The target was a DUF6916 domain-containing protein from Agrobacterium, and the sequence used may represent just one domain.

Target sequence: MDIQRLSAEVFLPHIGADFSLLGDGDTVLMVKLADCRKYPRGTMPGTARTAFRLLFETAANQMPPRNDGIFTIQHETIGTVGPVHIGRVISDRADTAVLEIIFN

Starting nanobody (VHH): QVQLVESGGGSVQAGGSLRLSCVASGDTSSINLMGWFRQAPGKEREGVAALVTGTRTTYYADSVKGRFTVSLDNAKNTVYLQMNSLKPEDTALYYCAAVAAKYVTKIFRTPYNYWGQGTQVTVSA

Modelled complex:
Amino acid sequence: MDIQRLSAEVFLPHIGADFSLLGDGDTVLMVKLADCRKYPRGTMPGTARTAFRLLFETAANQMPPRNDGIFTIQHETIGTVGPVHIGRVISDRADTAVLEIIFN
Amino acid sequence: QVQLVESGGGSVQAGGSLRLSCVASGDTSSINLMGWFRQAPGKEREGVAALVTGTRTTYYADSVKGRFTVSLDNAKNTVYLQMNSLKPEDTALYYCAAVAAKYVTKIFRTPYNYWGQGTQVTVSA
Repeated sequence: MDIQRLSAEVFLPHIGADFSLLGDGDTVLMVKLADCRKYPRGTMPGTARTAFRLLFETAANQMPPRNDGIFTIQHETIGTVGPVHIGRVISDRADTAVLEIIFN
Repeated sequence: QVQLVESGGGSVQAGGSLRLSCVASGDTSSINLMGWFRQAPGKEREGVAALVTGTRTTYYADSVKGRFTVSLDNAKNTVYLQMNSLKPEDTALYYCAAVAAKYVTKIFRTPYNYWGQGTQVTVSA
């Protein structure tokens, strides 16, 4: 799916669902979508899409050695999205890793 | 603990089809990746197909792409390998295997935690 035509509405129905984050080679990290949040656009004219953020969660002890990277997002019905940069952010829980993707 | 039991092997002529089944039992909720491997006499074991259980993302060896299909029936805890257009080179002992980890590199080279006993597939010319 074209990243520029994505919207939060593609992901909102799938909060709680399983996703795969596909890295270089045959790398896969299995996560759940924890949150999808819209941001108001600023005063920039000519932009058609409301920015949004996805948060994915997985077990902290299952994280790869690197905390960020370029991944393709895969979901059973949405299909493939990316490649996109995914970064680890602070979690309230020690046993949980939280990964963030921002679509502007 | 997870147990894997394969079935569906047999003998078939080249060009034929077989469907392998692998039934998982025990703590199956911990399984995140299921795969099929094969080993021919005198050769090293090689990956054939694999499936991420939560998203059904699939992986195939180049030698089987377009001919083999891996699928999952969650209700039966069963993974299938549909093998079409079989060739004599596909003759091997086929194993079902599973991984509990959520992060995997090299889908067919990662250490799989659980293995079945294998089912024989023989393809005659």

The site lay along the target's strands at Asp18 to Leu22 and Thr27 to Met30, with Gln62, Gln74 and nearby loops around them. All three of the binder's CDR loops reached it. Residues are numbered sequentially along each chain, without an antibody scheme. Every structure and outcome here was predicted, and none was measured. Each variant was compared with its parent, the best design up to then.

## Variant 1: positions 32 and 52

Threonine in place of Asn32 (CDR1), with tyrosine in place of Val52 (CDR2), ranked far lower. Both original side chains had rested against target Met30. The variant could not be placed reliably, so crowding by the large ring was only a possible cause.

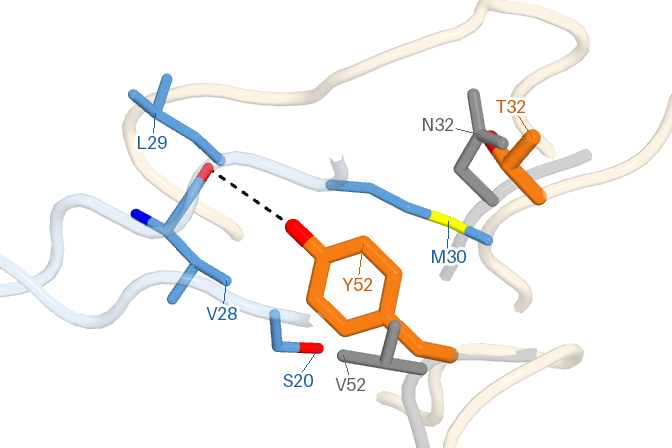
Thr32 and Tyr52 near target Val28 and Met30, with old side chains gray, new ones orange and target residues blue. These views use one predicted model apiece and draw its polar contacts as dashes; some don't hold up in repeat predictions, and the text doesn't count them.

## Variant 2: positions 54 and 57

Arginine in place of Gly54 and serine in place of Thr57, both in CDR2, made binding much less likely, by the model. Gly54 had grazed target Asp18, while Thr57 had lain against target Leu22 and hydrogen-bonded to Gln74. No dependable structure emerged, although serine keeps the hydroxyl and lacks only a methyl.

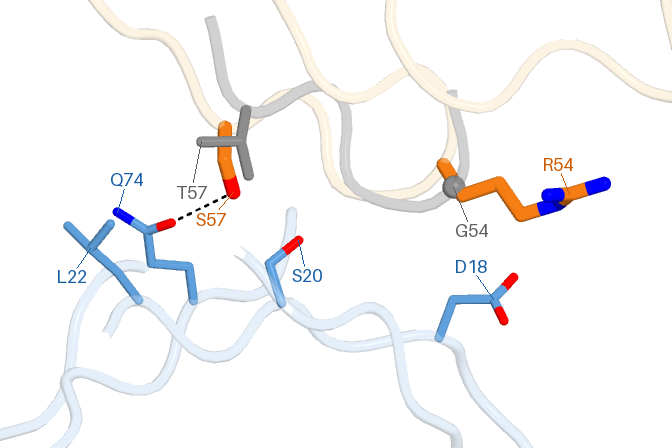
Arg54 and Ser57 near target Asp18, Leu22 and Gln74.

## Variant 3: positions 103 and 105

Arginine in place of Tyr103 and leucine in place of Thr105, both in CDR3, underperformed badly in silico. Tyr103 had covered target Thr27, Leu29 and Pro64, and Thr105 had also met Thr27. The new binding mode was uncertain, but a flexible, charged side chain would probably cover that largely nonpolar patch poorly.

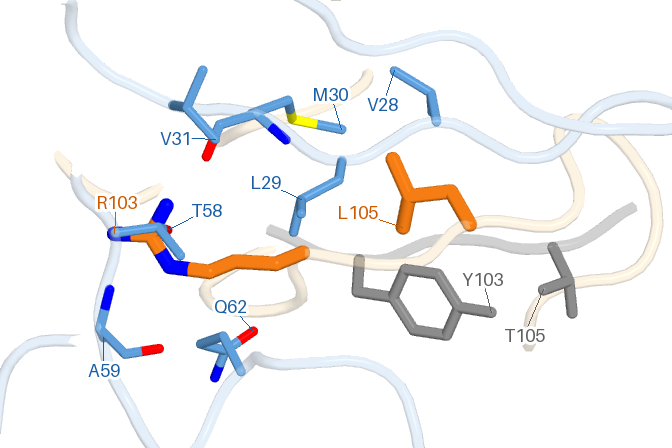
Arg103 and Leu105, laid onto the parent's pose, near target Val28, Leu29 and Gln62.

## Variant 4: positions 32 and 54

Tyrosine in place of Asn32, with histidine in place of Gly54, was predicted to destabilize the complex greatly. Two rings replaced small residues beside target Met30 and Asp18. They may have been hard to accommodate, though no trustworthy model showed a clash.

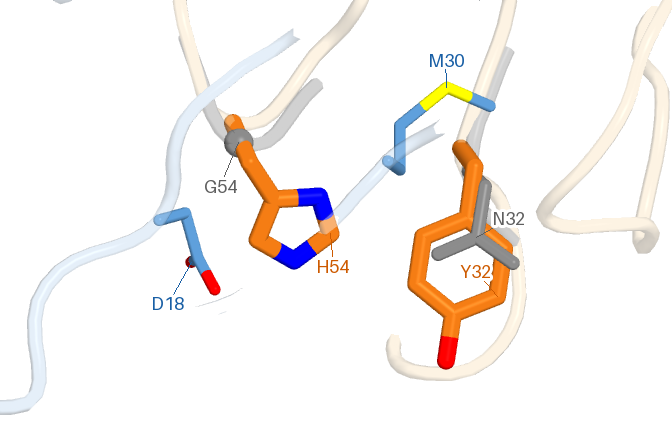
Tyr32 and His54 near target Asp18 and Met30.

## Variant 5: positions 54 and 55

Tyrosine in place of Gly54 and glycine in place of Thr55 ranked lower. Tyr54 spread over target Asp18, Phe19, Met30 and Val31 and made a backbone hydrogen bond to Ser20. However, Thr55's packing against target Asp18, Phe19 and Ser20, and its hydrogen bond to Ser20, gave way to glancing contacts. Binder Val52 gained target Val28, but Thr105 and Ile107 lost their packing. The ring's new contacts apparently did not repay these losses.

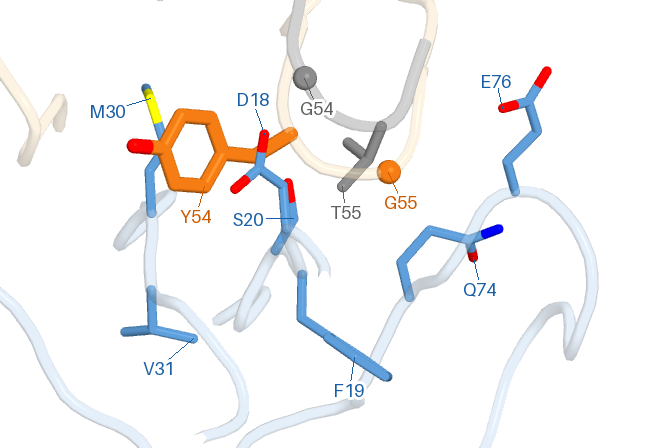
Tyr54 and Gly55 near target Asp18, Phe19, Ser20 and Met30.

## Variant 6: positions 55 and 103

With tyrosine in place of Thr55 and alanine in place of Tyr103, the nanobody was predicted to bind far more weakly, and its placement was unresolved. Alanine could hardly span target Thr27, Leu29 and Pro64, and tyrosine would hold its hydroxyl much farther out than the threonine that had bonded to target Ser20. Either swap could have been responsible.

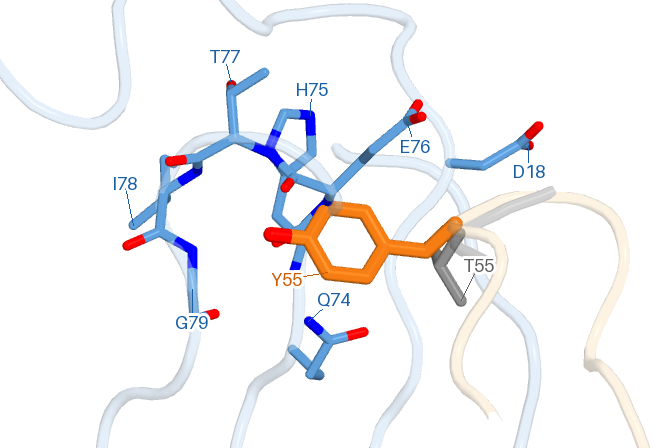
Tyr55, laid onto the parent's pose, near target Asp18, Gln74 and Glu76.

## Variant 7: positions 32 and 57

Serine in place of both Asn32 and Thr57 ranked far lower, with no convincing complex. Shorter side chains may have thinned the packing against target Met30 and Leu22. Ser57 had now appeared in two poor variants, but never alone.

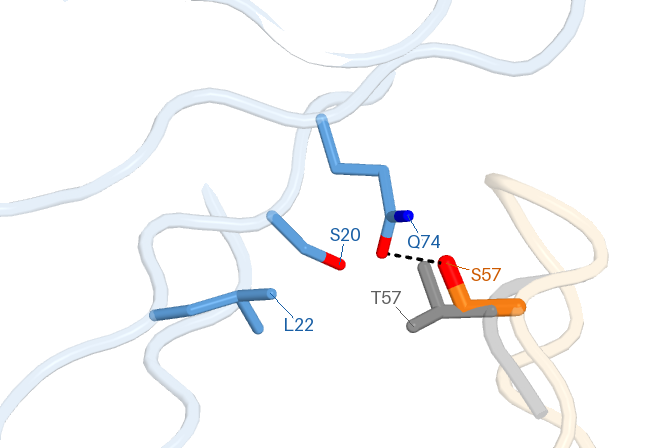
Ser57 near target Ser20, Leu22 and Gln74.

## Variant 8: positions 102 and 106

Leucine in place of Lys102 and glycine in place of Lys106, both in CDR3, were predicted to stabilize the complex, and this variant became the parent. Leu102 kept the backbone hydrogen bonds to target Met30 and Gln62 and still lay against Gln62. Whereas Lys106 had only brushed target Asp26, Gly106 bonded to it backbone to backbone.

Binder Val104 also gained packing against target Val28, and Arg109 bonded to the backbone of target Gly25. Glycine's flexibility may have let CDR3 settle closer. The gain came despite losses in CDR2, where Thr55 gave up its packing on target Asp18 and its bond to Ser20, and Thr57 its packing on Leu22.

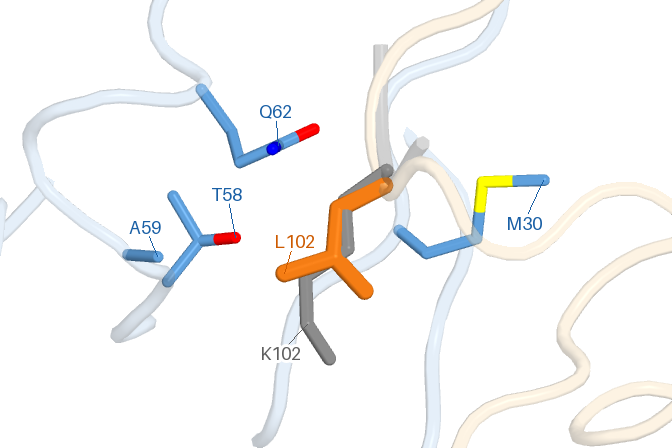
Leu102 near target Met30, Ala59 and Gln62.

## Variant 9: positions 52 and 104

Leucine in place of both Val52 and Val104 ranked about level, so the parent stayed. Leu52 still met target Met30, and Leu104 kept its packing and backbone bond with target Val28, although binder Gly106 lost its bond to target Asp26. Both positions seemed to tolerate a slightly larger aliphatic group.

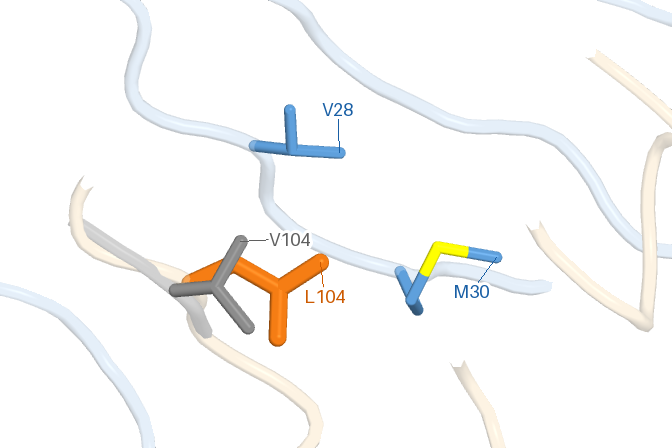
Leu104 near target Val28 and Met30.

## Variant 10: positions 102 and 107

Valine in place of both Leu102 and Ile107 underperformed in silico. Val102 preserved the contacts with target Met30 and Gln62. Ile107 had sat against target Val28, which the shorter Val107 scarcely reached. That lost packing was a plausible cause, though the swaps were not separated.

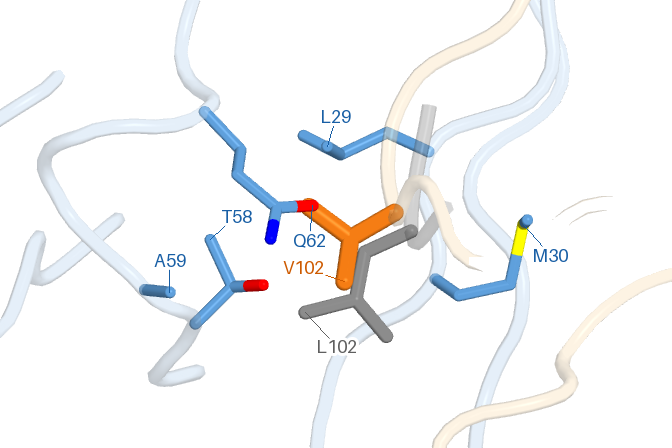
Val102 near target Met30, Ala59 and Gln62.

## Variant 11: positions 32 and 52

Aspartate in place of Asn32, with asparagine in place of Val52, was much less likely to bind, by the model. The geometry was uncertain, but the swaps put a charge and a polar amide where the parent had met target Met30. Burying such groups against a nonpolar side chain is usually costly.

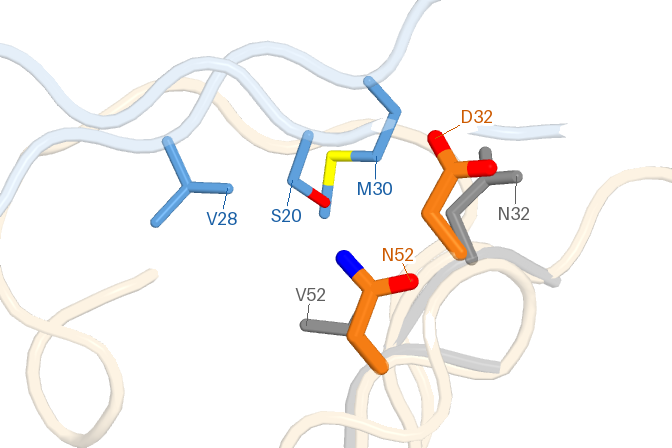
Asp32 and Asn52, laid onto the parent's pose, near target Val28 and Met30.

## Variant 12: positions 54 and 102

Asparagine in place of Gly54 and arginine in place of Leu102 ranked far lower and gave no settled arrangement. Gly54 had skimmed target Asp18 and Glu76, and Leu102 had bonded to target Met30 and Gln62. Positive charge at 102 was an unlikely explanation by itself, since lysine had made the same contacts.

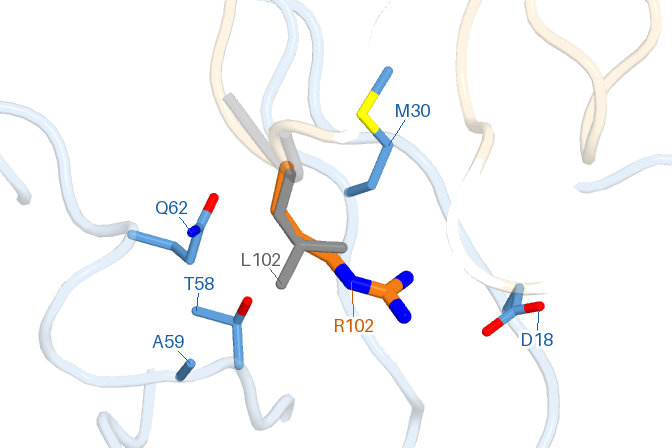
Arg102 near target Met30, Ala59 and Gln62.

## Variant 13: positions 52 and 57

Isoleucine in place of Val52 and tyrosine in place of Thr57 outperformed the parent in silico, and both were carried forward. Ile52 stayed against target Met30, and Tyr57 against target Gln74. The larger side chains may have buried more surface, but their unchanged partners did not explain the gain.

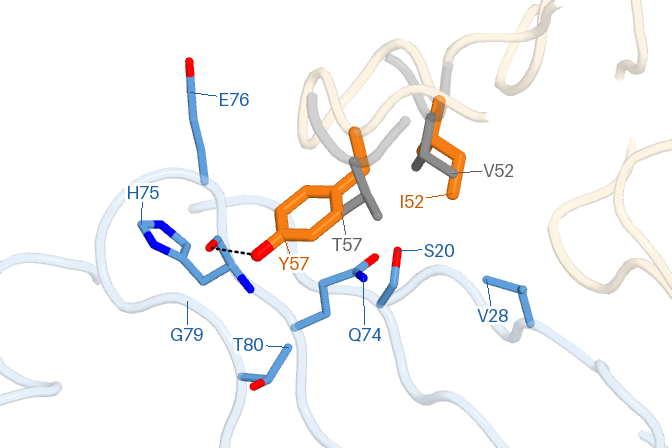
Ile52 and Tyr57 near target Ser20, Val28 and Gln74.

## Variant 14: positions 54 and 59

With serine in place of Gly54 and glutamine in place of Tyr59 in CDR2, the nanobody was predicted to bind more weakly. Ser54 made firmer contact with target Asp18, while position 59 traded a faint touch on target Gln74 for one on Asp26. Binder Tyr57 gained target Val28, but Arg109 lost its bond to target Gly25, perhaps loosening CDR3.

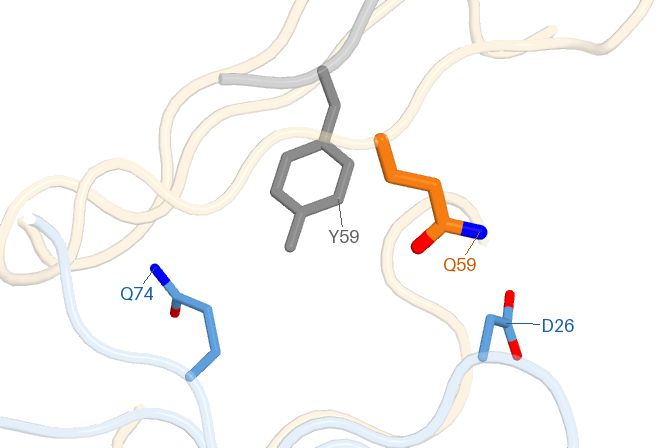
Gln59 near target Asp26 and Gln74.

## Variant 15: positions 104 and 107

Glycine in place of Val104 and lysine in place of Ile107 were predicted to destabilize the complex severely, leaving its structure in doubt. Val104 had bonded to the backbone of target Val28 and nestled against Val28 and Met30, while Ile107 had lightly touched Val28. Glycine could still form the bond, but would lose the packing and probably make this stretch floppier.

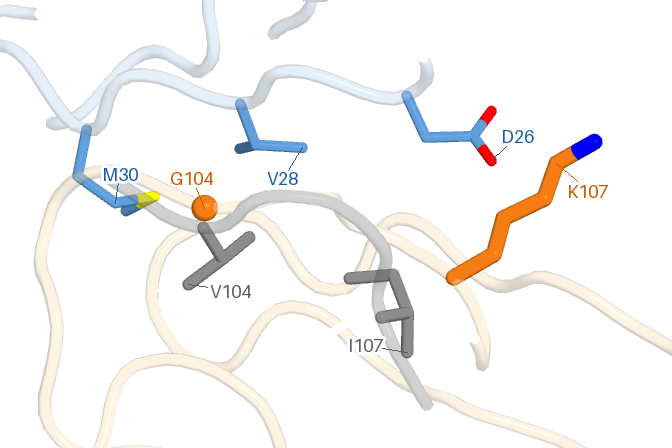
Gly104 and Lys107 near target Asp26, Val28 and Met30.

## Variant 16: positions 33 and 112

Valine in place of Leu33 (CDR1), with tryptophan in place of Tyr112 (CDR3), ranked higher and became the parent. Leu33 had made no consistent target contact, whereas Val33 joined the group around target Met30. Neither ring at 112 touched the target steadily, so any contribution there was presumably indirect. The credit could not be divided between the swaps.

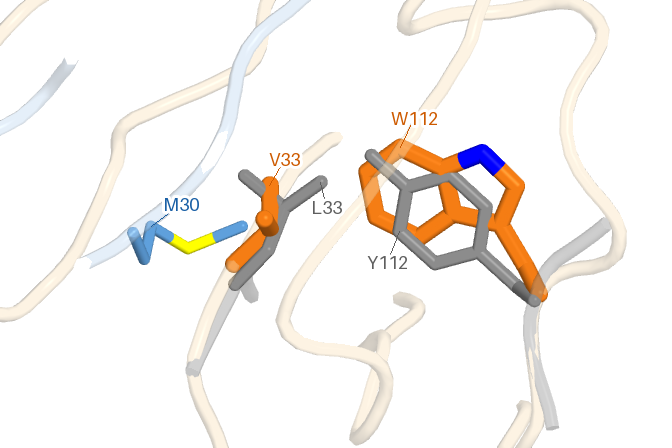
Val33 and Trp112, shown with target Met30.

## Variant 17: positions 33 and 102

Proline in place of Val33 and phenylalanine in place of Leu102 underperformed by a wide margin in silico. Both parent residues had engaged target Met30, and the variant had no reliable fit. Proline may have distorted CDR1, or the ring may have been too bulky beside target Gln62.

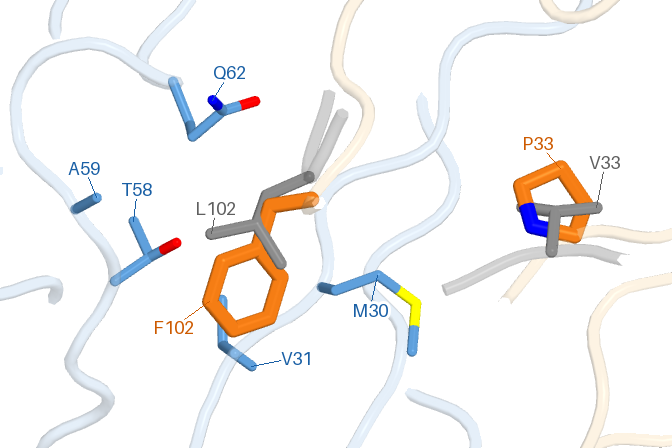
Pro33 and Phe102 near target Met30, Ala59 and Gln62.

## Variant 18: positions 56 and 59

Proline in place of Arg56 and phenylalanine in place of Tyr59 ranked far lower, with no credible docking. Arg56 had formed a salt bridge with target Glu76, and Tyr59 had leaned on target Asp26. Proline removed the charge and restricted the backbone, which seemed more disruptive than phenylalanine's missing hydroxyl.

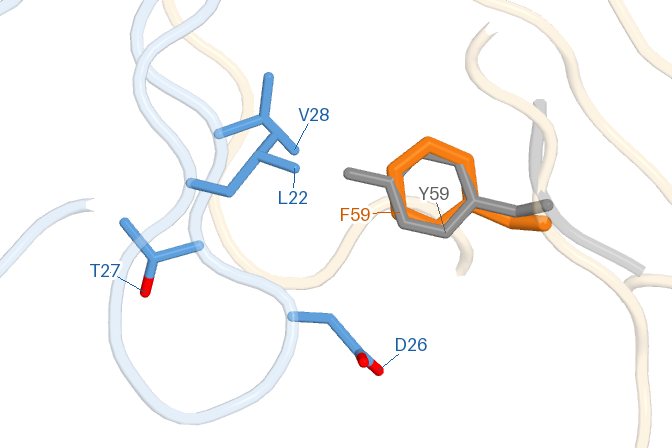
Phe59 near target Leu22, Asp26 and Val28.

## The resulting design

Variant 16 was the best overall. It carried Val33, Ile52, Tyr57, Leu102, Gly106 and Trp112, ranked far higher than the start, and had a confidently predicted interface.

Final sequence: QVQLVESGGGSVQAGGSLRLSCVASGDTSSINVMGWFRQAPGKEREGVAALITGTRYTYYADSVKGRFTVSLDNAKNTVYLQMNSLKPEDTALYYCAAVAALYVTGIFRTPWNYWGQGTQVTVSA

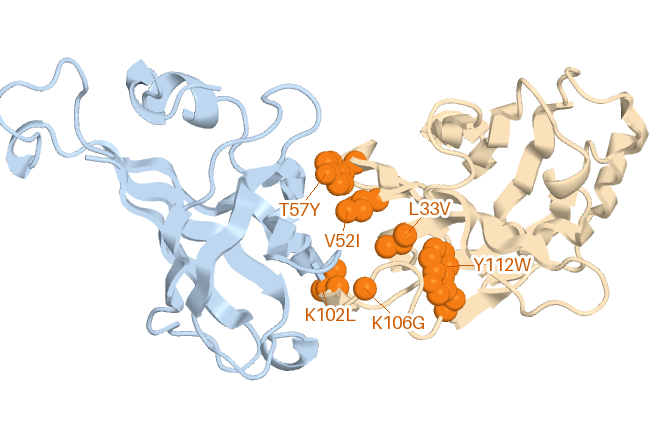
The final complex, with the target pale blue, the binder pale orange and side chains that differ from the start as orange spheres.

The predictions favored a CDR3 whose backbone paired with the target: Leu102 with target Met30, Val104 with Val28, and Gly106 and Ile107 with the loop at Gly25 and Asp26, supported by binder Arg109. They favored medium aliphatic side chains at binder positions 102, 104 and 107, glycine at 106, and tyrosine at 103 to cover target Thr27, Leu29 and Pro64.

Around target Met30, they favored binder Asn32 together with the branched, nonpolar Val33 and Ile52. In CDR2, they favored Gly54, the hydroxyl of Thr55 for target Ser20 and Gln74, the charge of Arg56 for target Glu76, and tyrosines at 57 and 59 against target Leu22, Gln74 and Asp26.

Because swaps came in pairs, the cautions were tentative. Every variant that replaced binder Asn32, Gly54, Thr55 or Tyr103 ranked lower. The predictions also went against variants with an aromatic or polar residue at 52, serine at 57, arginine or phenylalanine at 102, glycine at 104, or proline at 33 or 56.